The starting design was a 123-residue nanobody that sat with all three CDR loops against the FKBP-type PPIase domain of trigger factor from Natranaerobius thermophilus. All structures and outcomes here were computed rather than measured, and real binding may differ.

Target: GDRLVIDFEGYVDGEPIEGGQAENHNIELGSNQFIPGFEEQLVGSKPGEEKEVKVTFPEDYQNEELKGKEATFNVKVKEIKKKNLL

Starting nanobody: QVQLVESGGGLVQPGGSLRLSCAASGFTFGNYAMTWVRQAPGKGPEWIATISFFGNTDYDDSTKGRFTISRDNAKNTLYLQMTSLKPEDTALYYCAKLKHMFPDHHLESIDYRGPGTQVTVSS

Backbone model:
Amino acid sequence: GDRLVIDFEGYVDGEPIEGGQAENHNIELGSNQFIPGFEEQLVGSKPGEEKEVKVTFPEDYQNEELKGKEATFNVKVKEIKKKNLL
Amino acid sequence: QVQLVESGGGLVQPGGSLRLSCAASGFTFGNYAMTWVRQAPGKGPEWIATISFFGNTDYDDSTKGRFTISRDNAKNTLYLQMTSLKPEDTALYYCAKLKHMFPDHHLESIDYRGPGTQVTVSS
Repeated sequence: GDRLVIDFEGYVDGEPIEGGQAENHNIELGSNQFIPGFEEQLVGSKPGEEKEVKVTFPEDYQNEELKGKEATFNVKVKEIKKKNLL
Repeated sequence: QVQLVESGGGLVQPGGSLRLSCAASGFTFGNYAMTWVRQAPGKGPEWIATISFFGNTDYDDSTKGRFTISRDNAKNTLYLQMTSLKPEDTALYYCAKLKHMFPDHHLESIDYRGPGTQVTVSS
């Protein structure tokens, strides 16, 4: 899918997640490299758009601090790069 | 103190296999993406493979299908299984911790790296 350049900050229970922040991060939609549900909430985004992305860490994730918890990521879409074509 | 210690390098013949390990300590291993980078003599560092905090993987095209990155968060250990090795794979291989949880191919996202382990593929 398309590649986006985003900034993100992730929170659980109102507290920043250790390792959950980045600027100018590249994400390819459909890559399945992010927490389930993350990428699909970015489909149709436009440059400059800010979104609140809510995801739940899987229950079988080994991090006891995060597994099963809902996280909120504040995401700013900076760029959209078309994958295909031409 | 963040520590990354690679092991498992050595001398192998073309077509051979090696499994690299990286023991990690001093940080919450499960919260970060981890990466293997190599550097051949006379060349700049080259990204090889990244594994997200969640276990999703991405590979450079030159090693895809031959190398497998994996992690064991219970043991704080990162692995690189290498097969079908070629002389062009000769390099110092570094384990690296990224600054964040998601995969990133940019070397600027590396927070810490280990001293490396030498892999030599002799033709």

Numbering is sequential along each chain, with no antibody scheme. In CDR3, Phe102 nestled among the target's Phe8, Phe34, Ile35 and Phe73, while Met101 made a backbone-to-backbone hydrogen bond with target Gly19. In CDR2, Phe53 lay against target Ile35, Phe57 and Tyr61. In CDR1, Thr28, Asn31 and Tyr32 hydrogen-bonded to target Glu18.

The F53I+M101I variant was predicted to reduce affinity. It replaced the ring beside target Tyr61 and the flexible methionine along target Gly19, Gly20 and Phe73 with branched side chains. The variant could not be placed reliably, so its contacts offered no explanation, and the starting design remained the running best.

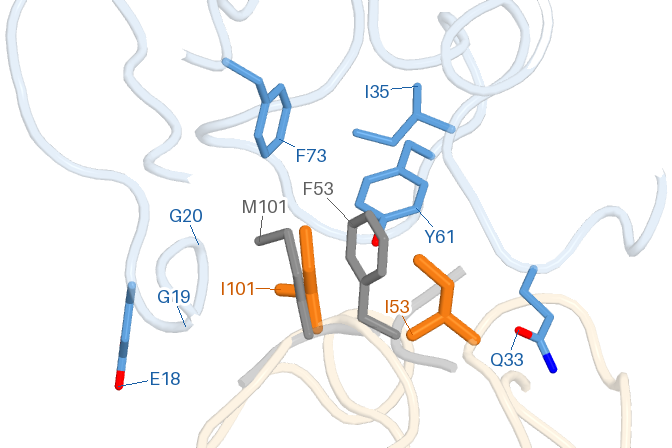
F53I+M101I near target Gly19, Ile35, Tyr61 and Phe73, with old side chains in gray, new ones in orange and target residues in blue. Dashes in these pictures mark polar contacts in a single prediction; the text goes by what most predictions agree on, which may be fewer bonds.

For M101Y+D104T, the computed consequence was a large loss of binding. The binder's Met101 had lain along the target's glycines, and its Asp104 against target His25. No trustworthy arrangement of the new complex emerged, leaving the cause open.

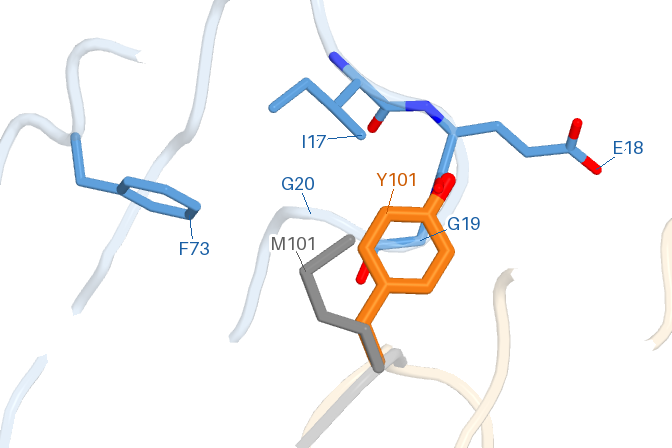
M101Y, laid onto the earlier design's pose, with target Ile17, Glu18, Gly19, Gly20 and Phe73.

Swapped into the running best, H100S boosted predicted binding. Histidine had rested on target Ala22, whereas serine only grazed that residue and its surroundings. New hydrogen bonds appeared elsewhere, from binder Asp104 to target Asn26 and from framework Asn73 to target Gln62. A smaller side chain may have let CDR3 settle more comfortably. The mutation was carried forward.

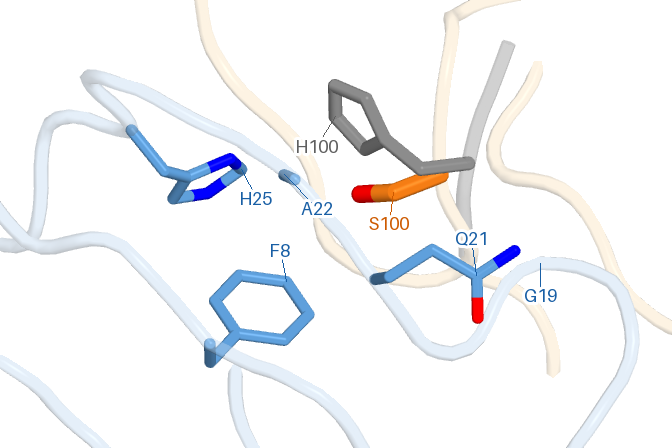
H100S with target Phe8, Gly19, Gln21, Ala22 and His25.

With T57V, the modelled binder performed like the running best. Threonine and valine are similar in shape, and each merely brushed target Gln33, so the hydroxyl probably contributed little. The mutation was not kept.

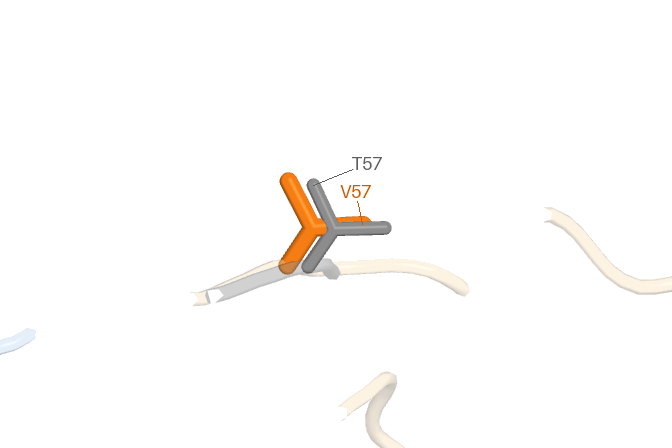
T57V, with no target residue near enough to be drawn.

The complex bearing F54Y+S100R was expected to be far looser than the running best. Binder Phe54 had been touching target Phe34, Ile35 and Tyr61. A long arginine could have crowded the spot where serine had helped, but the pose was too uncertain to show this, and the tyrosine may also have mattered.

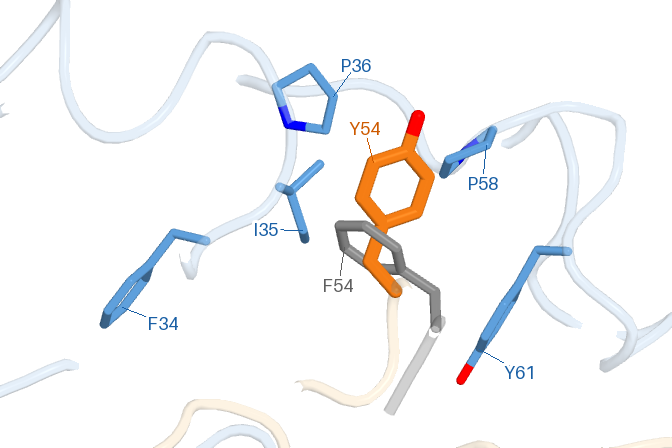
F54Y with target Phe34, Ile35, Pro36, Pro58 and Tyr61.

The N31V+P103L mutations reduced predicted affinity. Valine still touched target Glu18 but gave up asparagine's hydrogen bonds to that residue's backbone and to target Asn63. Leucine preserved proline's contacts with target His25 and Gln33, although neighboring binder Asp104 lost its bonds to target Asn26. Either set of missing polar contacts could account for the decline.

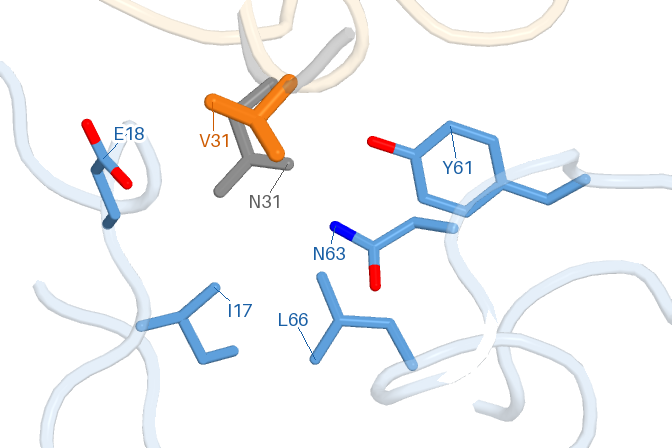
N31V with target Ile17, Glu18, Tyr61, Asn63 and Leu66.

On its own, F53H was computed to be an affinity-reducing change. Histidine hydrogen-bonded to target Tyr61 but no longer lay against target Ile35 or Phe57, and the backbone of binder Gly30 lost its own bond to that tyrosine. A polar ring may be a poor match for this greasy patch, even when it finds a bonding partner.

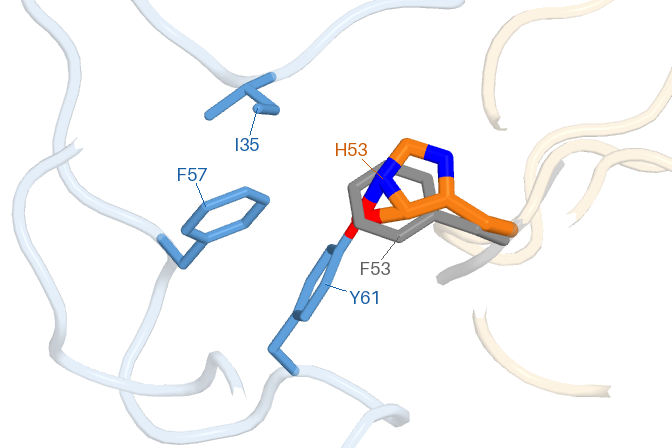
F53H with target Ile35, Phe57 and Tyr61.

For T28K+M101F, the prediction was a loss of binding. Lysine traded threonine's hydrogen bond to target Glu18 for salt bridges with target Glu18 and Glu65. Phenylalanine kept the backbone bond to target Gly19 and added contact with target Ile17 and Phe73. The interface looked richer, so the contacts did not explain the result.

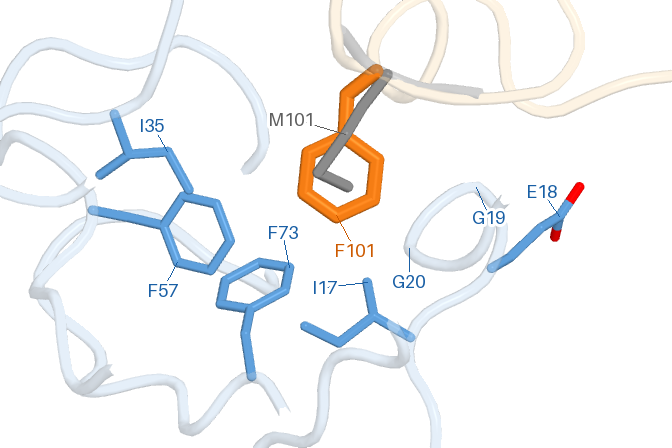
M101F with target Ile17, Gly19, Gly20, Phe57 and Phe73.

Introduced into the running best, Y32H+M101G severely impaired modelled binding. Histidine found no lasting contact where tyrosine had covered target Glu18 and Gly19. Glycine retained the backbone bond to target Gly19 but had no side chain to replace methionine's packing. The nanobody shifted, and several CDR1 hydrogen bonds broke, suggesting that one or both of the original side chains helped seat it.

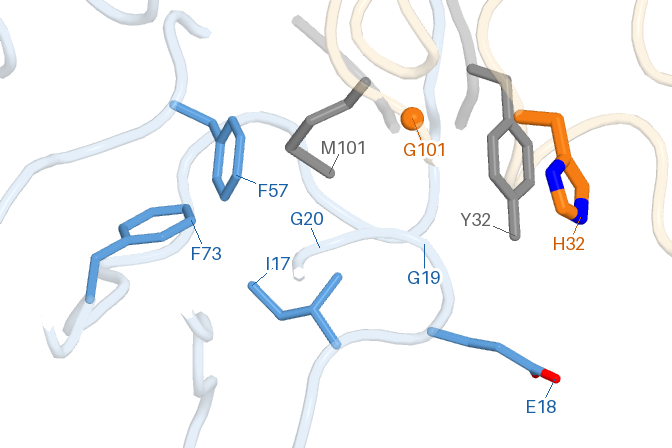
Y32H+M101G with target Glu18, Gly19, Gly20 and Phe57.

The binder with F53I+P103T was predicted to underperform the running best. Isoleucine stayed on target Tyr61 but let go of target Ile35 and Phe57. Threonine kept the backbone bond to target His25 and bonded to target Gln33, while binder Asp104 lost a bond to target Asn26. Removing proline may have loosened CDR3, though neither mutation was isolated.

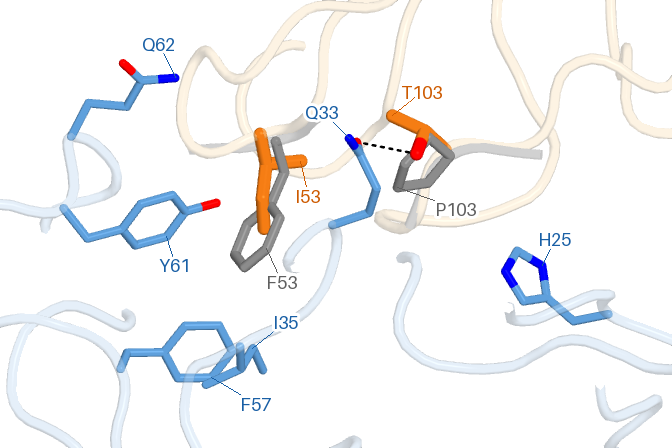
F53I+P103T with target His25, Gln33, Ile35, Phe57 and Tyr61.

With N56Q+F102L, the computed complex was much looser than the running best. Glutamine preserved the hydrogen bond to the backbone of target Asn32. Leucine touched target Phe8, His25 and Phe34, but lost phenylalanine's reach to target Ile35, Phe38 and Phe73. An underfilled pocket seemed the likeliest cause, although bonds to target Asn26 and Gln62 also disappeared and the glutamine could have contributed.

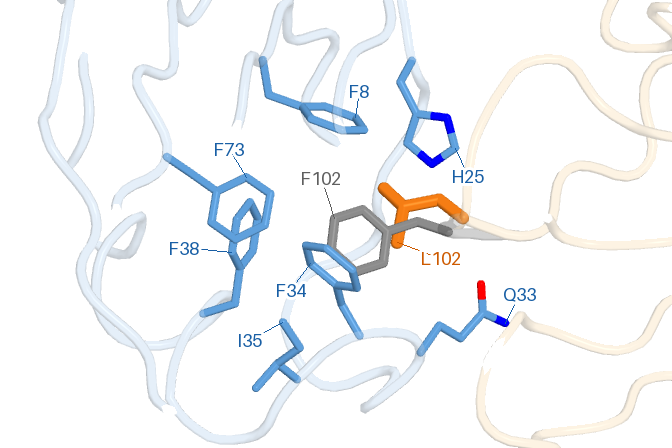
F102L with target Phe8, His25, Phe34, Ile35, Phe38 and Phe73.

The G30S mutation was neutral for predicted affinity. This binder position bonded to target Tyr61 through its backbone, which serine did just as glycine had. A new hydrogen bond from binder Tyr32 to the backbone of target Gly19 brought no clear benefit, and glycine stayed.

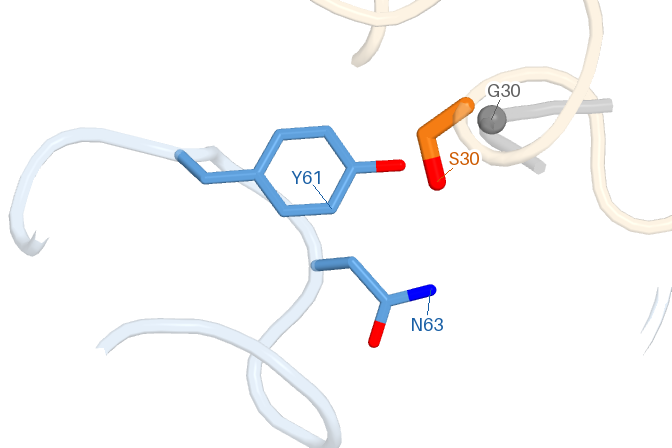
G30S with target Tyr61 and Asn63.

The N31R+F53V variant was modelled as an affinity-neutral change. Arginine kept the bond to the backbone of target Glu18, lost the one to target Asn63, and formed salt bridges with target Glu18 and Glu65. Of phenylalanine's partners, valine retained only target Tyr61. Gains and losses may have cancelled, or both may have been small. Neither mutation was kept.

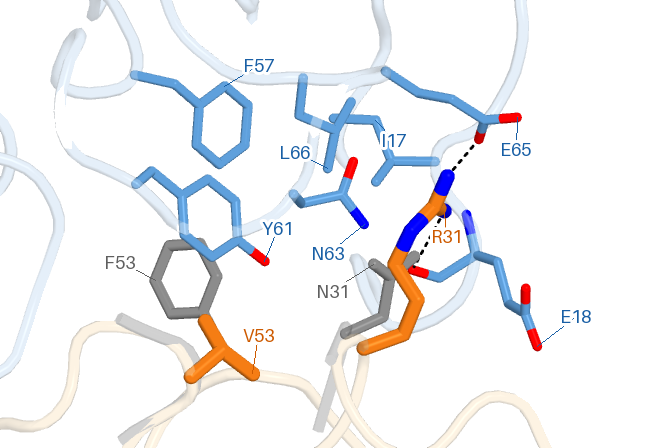
N31R+F53V with target Glu18, Phe57, Tyr61, Asn63, Glu65 and Leu66.

For T28S+S100G, the expected consequence was weaker binding. The new serine maintained the hydrogen bond to target Glu18, and glycine replaced a residue that had hardly met the target. The contacts said little about why, though glycine might have made CDR3 too flexible.

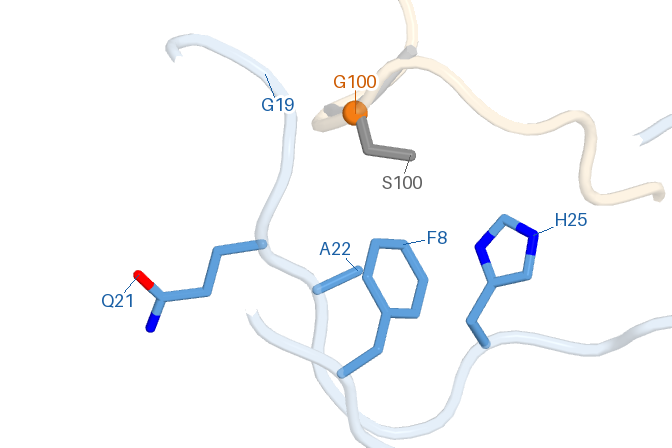
S100G with target Phe8, Gly19, Gln21, Ala22 and His25.

Added to the running best, G30T+F54Q strengthened predicted binding. Threonine kept the backbone bond to target Tyr61. Glutamine gave up phenylalanine's contacts with target Phe34, Ile35 and Tyr61 and only skimmed target Pro58, while binder Asp104 lost a bond to target Asn26. These contacts did not account for the gain, and neither mutation could be credited alone. Both joined H100S in the running best.

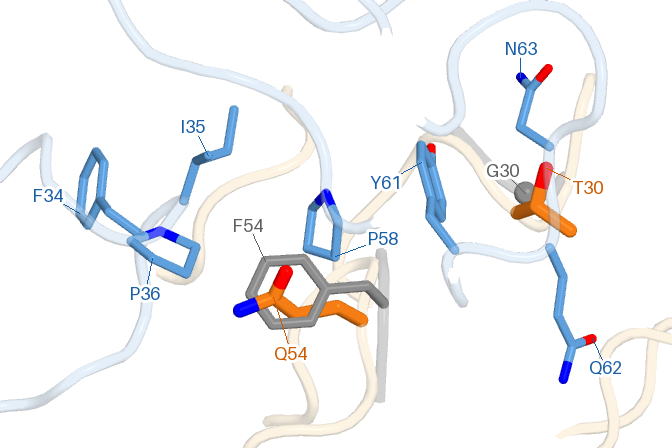
G30T+F54Q with target Phe34, Ile35, Pro58, Tyr61 and Asn63.

Carrying P103S+D104P, the binder fell far short of the running best in predicted affinity. Serine hydrogen-bonded to target Gln33, but the backbone bond to target His25 was gone. The new proline still leaned on that histidine, without aspartate's bond to the backbone of target Asn26. Because proline restricts backbone shape, moving it along the loop may have spoiled the fit to this strand.

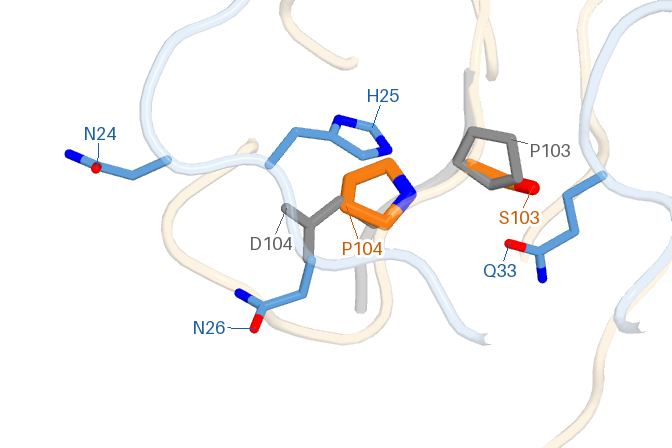
P103S+D104P with target Asn24, His25, Asn26 and Gln33.

The complex with F102T was predicted to be far looser than the running best. Threonine hydrogen-bonded to target His25 and touched target Phe34, but lost target Phe8, Ile35 and Phe73. This single mutation supported what the leucine variant had suggested: the hydrophobic pocket seemed to need a large aromatic side chain.

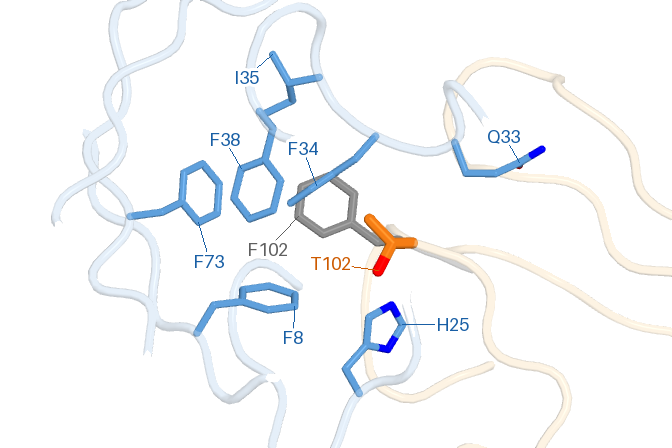
F102T with target Phe8, His25, Phe34, Ile35, Phe38 and Phe73.

The N31Y mutation left computed affinity about the same. Asparagine's hydrogen bonds to target Glu18, Tyr61 and Asn63 gave way to a ring lying against target Ile17, Glu18, Asn63 and Leu66. That broader contact may have compensated in a way the smaller valine could not. Asparagine was retained.

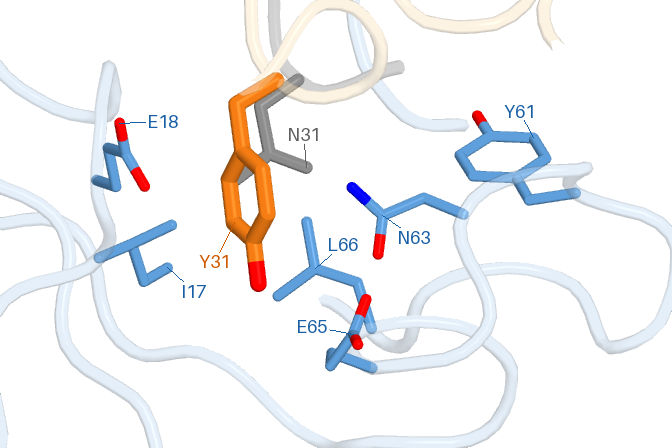
N31Y with target Ile17, Glu18, Tyr61, Asn63 and Leu66.

The F53V+T57N variant was predicted to enhance affinity. Valine left target Ile35 and Phe57 and sat against target Tyr61 and Gln62, while asparagine's backbone formed a hydrogen bond to target Gln33. Binder Thr30 also switched its bonding from target Tyr61 to target Asn63. Valine had brought no net gain alongside N31R, so the benefit may have come from the asparagine or from the pairing. Both mutations were kept.

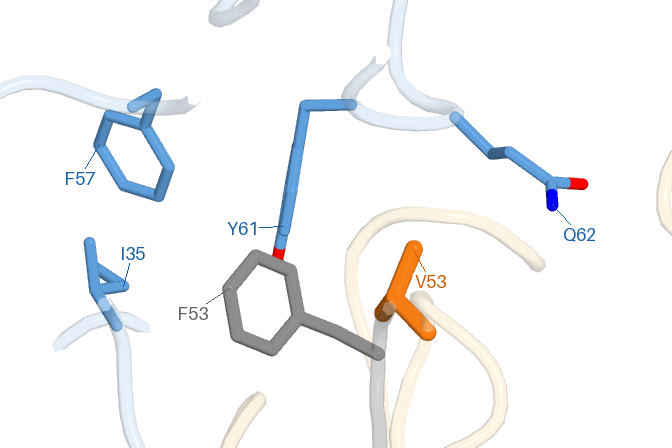
F53V with target Ile35, Phe57, Tyr61 and Gln62.

The overall best design was therefore G30T+F53V+F54Q+T57N+H100S. It was predicted to bind far better than the start, with moderate confidence in the modelled interface. In this complex, binder Gln54 lay against target Tyr61 and hydrogen-bonded to target Asp60 and Gln62, and binder His106 bonded to target Asn26.

Final nanobody: QVQLVESGGGLVQPGGSLRLSCAASGFTFTNYAMTWVRQAPGKGPEWIATISVQGNNDYDDSTKGRFTISRDNAKNTLYLQMTSLKPEDTALYYCAKLKSMFPDHHLESIDYRGPGTQVTVSS

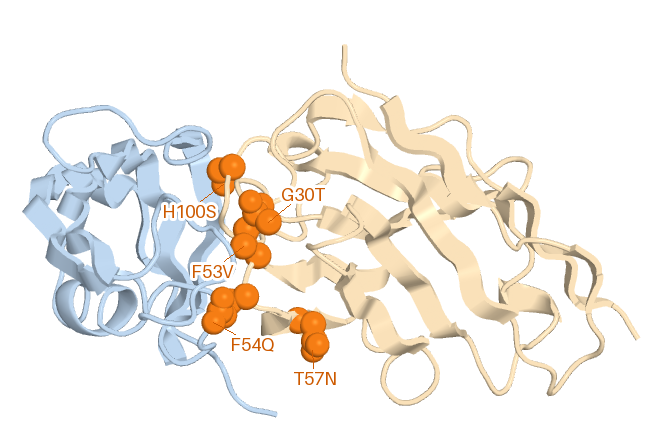
The whole final complex, with the target in pale blue, the binder in pale orange and side chains that differ from the start as orange spheres.

Above all, the predictions favored a phenylalanine at binder position 102, filling the pocket formed by target Phe8, Phe34, Ile35 and Phe73. Around it they favored binder Met101 along target Gly19, and binder Pro103 and Asp104 against the strand carrying target His25 and Asn26. Every variant that altered those flanking residues fared worse, though always with a second mutation present. At binder position 100, small and polar serine was preferred to histidine, while variants containing arginine or glycine lost ground.

Toward the edges, the predictions favored hydrogen-bonding residues: binder Thr30, Asn31 and Tyr32 facing target Glu18 and Asn63, binder Gln54 by target Asp60, and the backbone of binder Asn57 by target Gln33. Binder position 31 also tolerated large side chains, and position 53 suited a nonpolar one, either phenylalanine or, in suitable company, valine. The changes to avoid were shrinking the ring at 102, putting histidine at 53 and disturbing the CDR3 residues that flank the pocket. Extra salt bridges or extra packing were not enough to promise tighter predicted binding.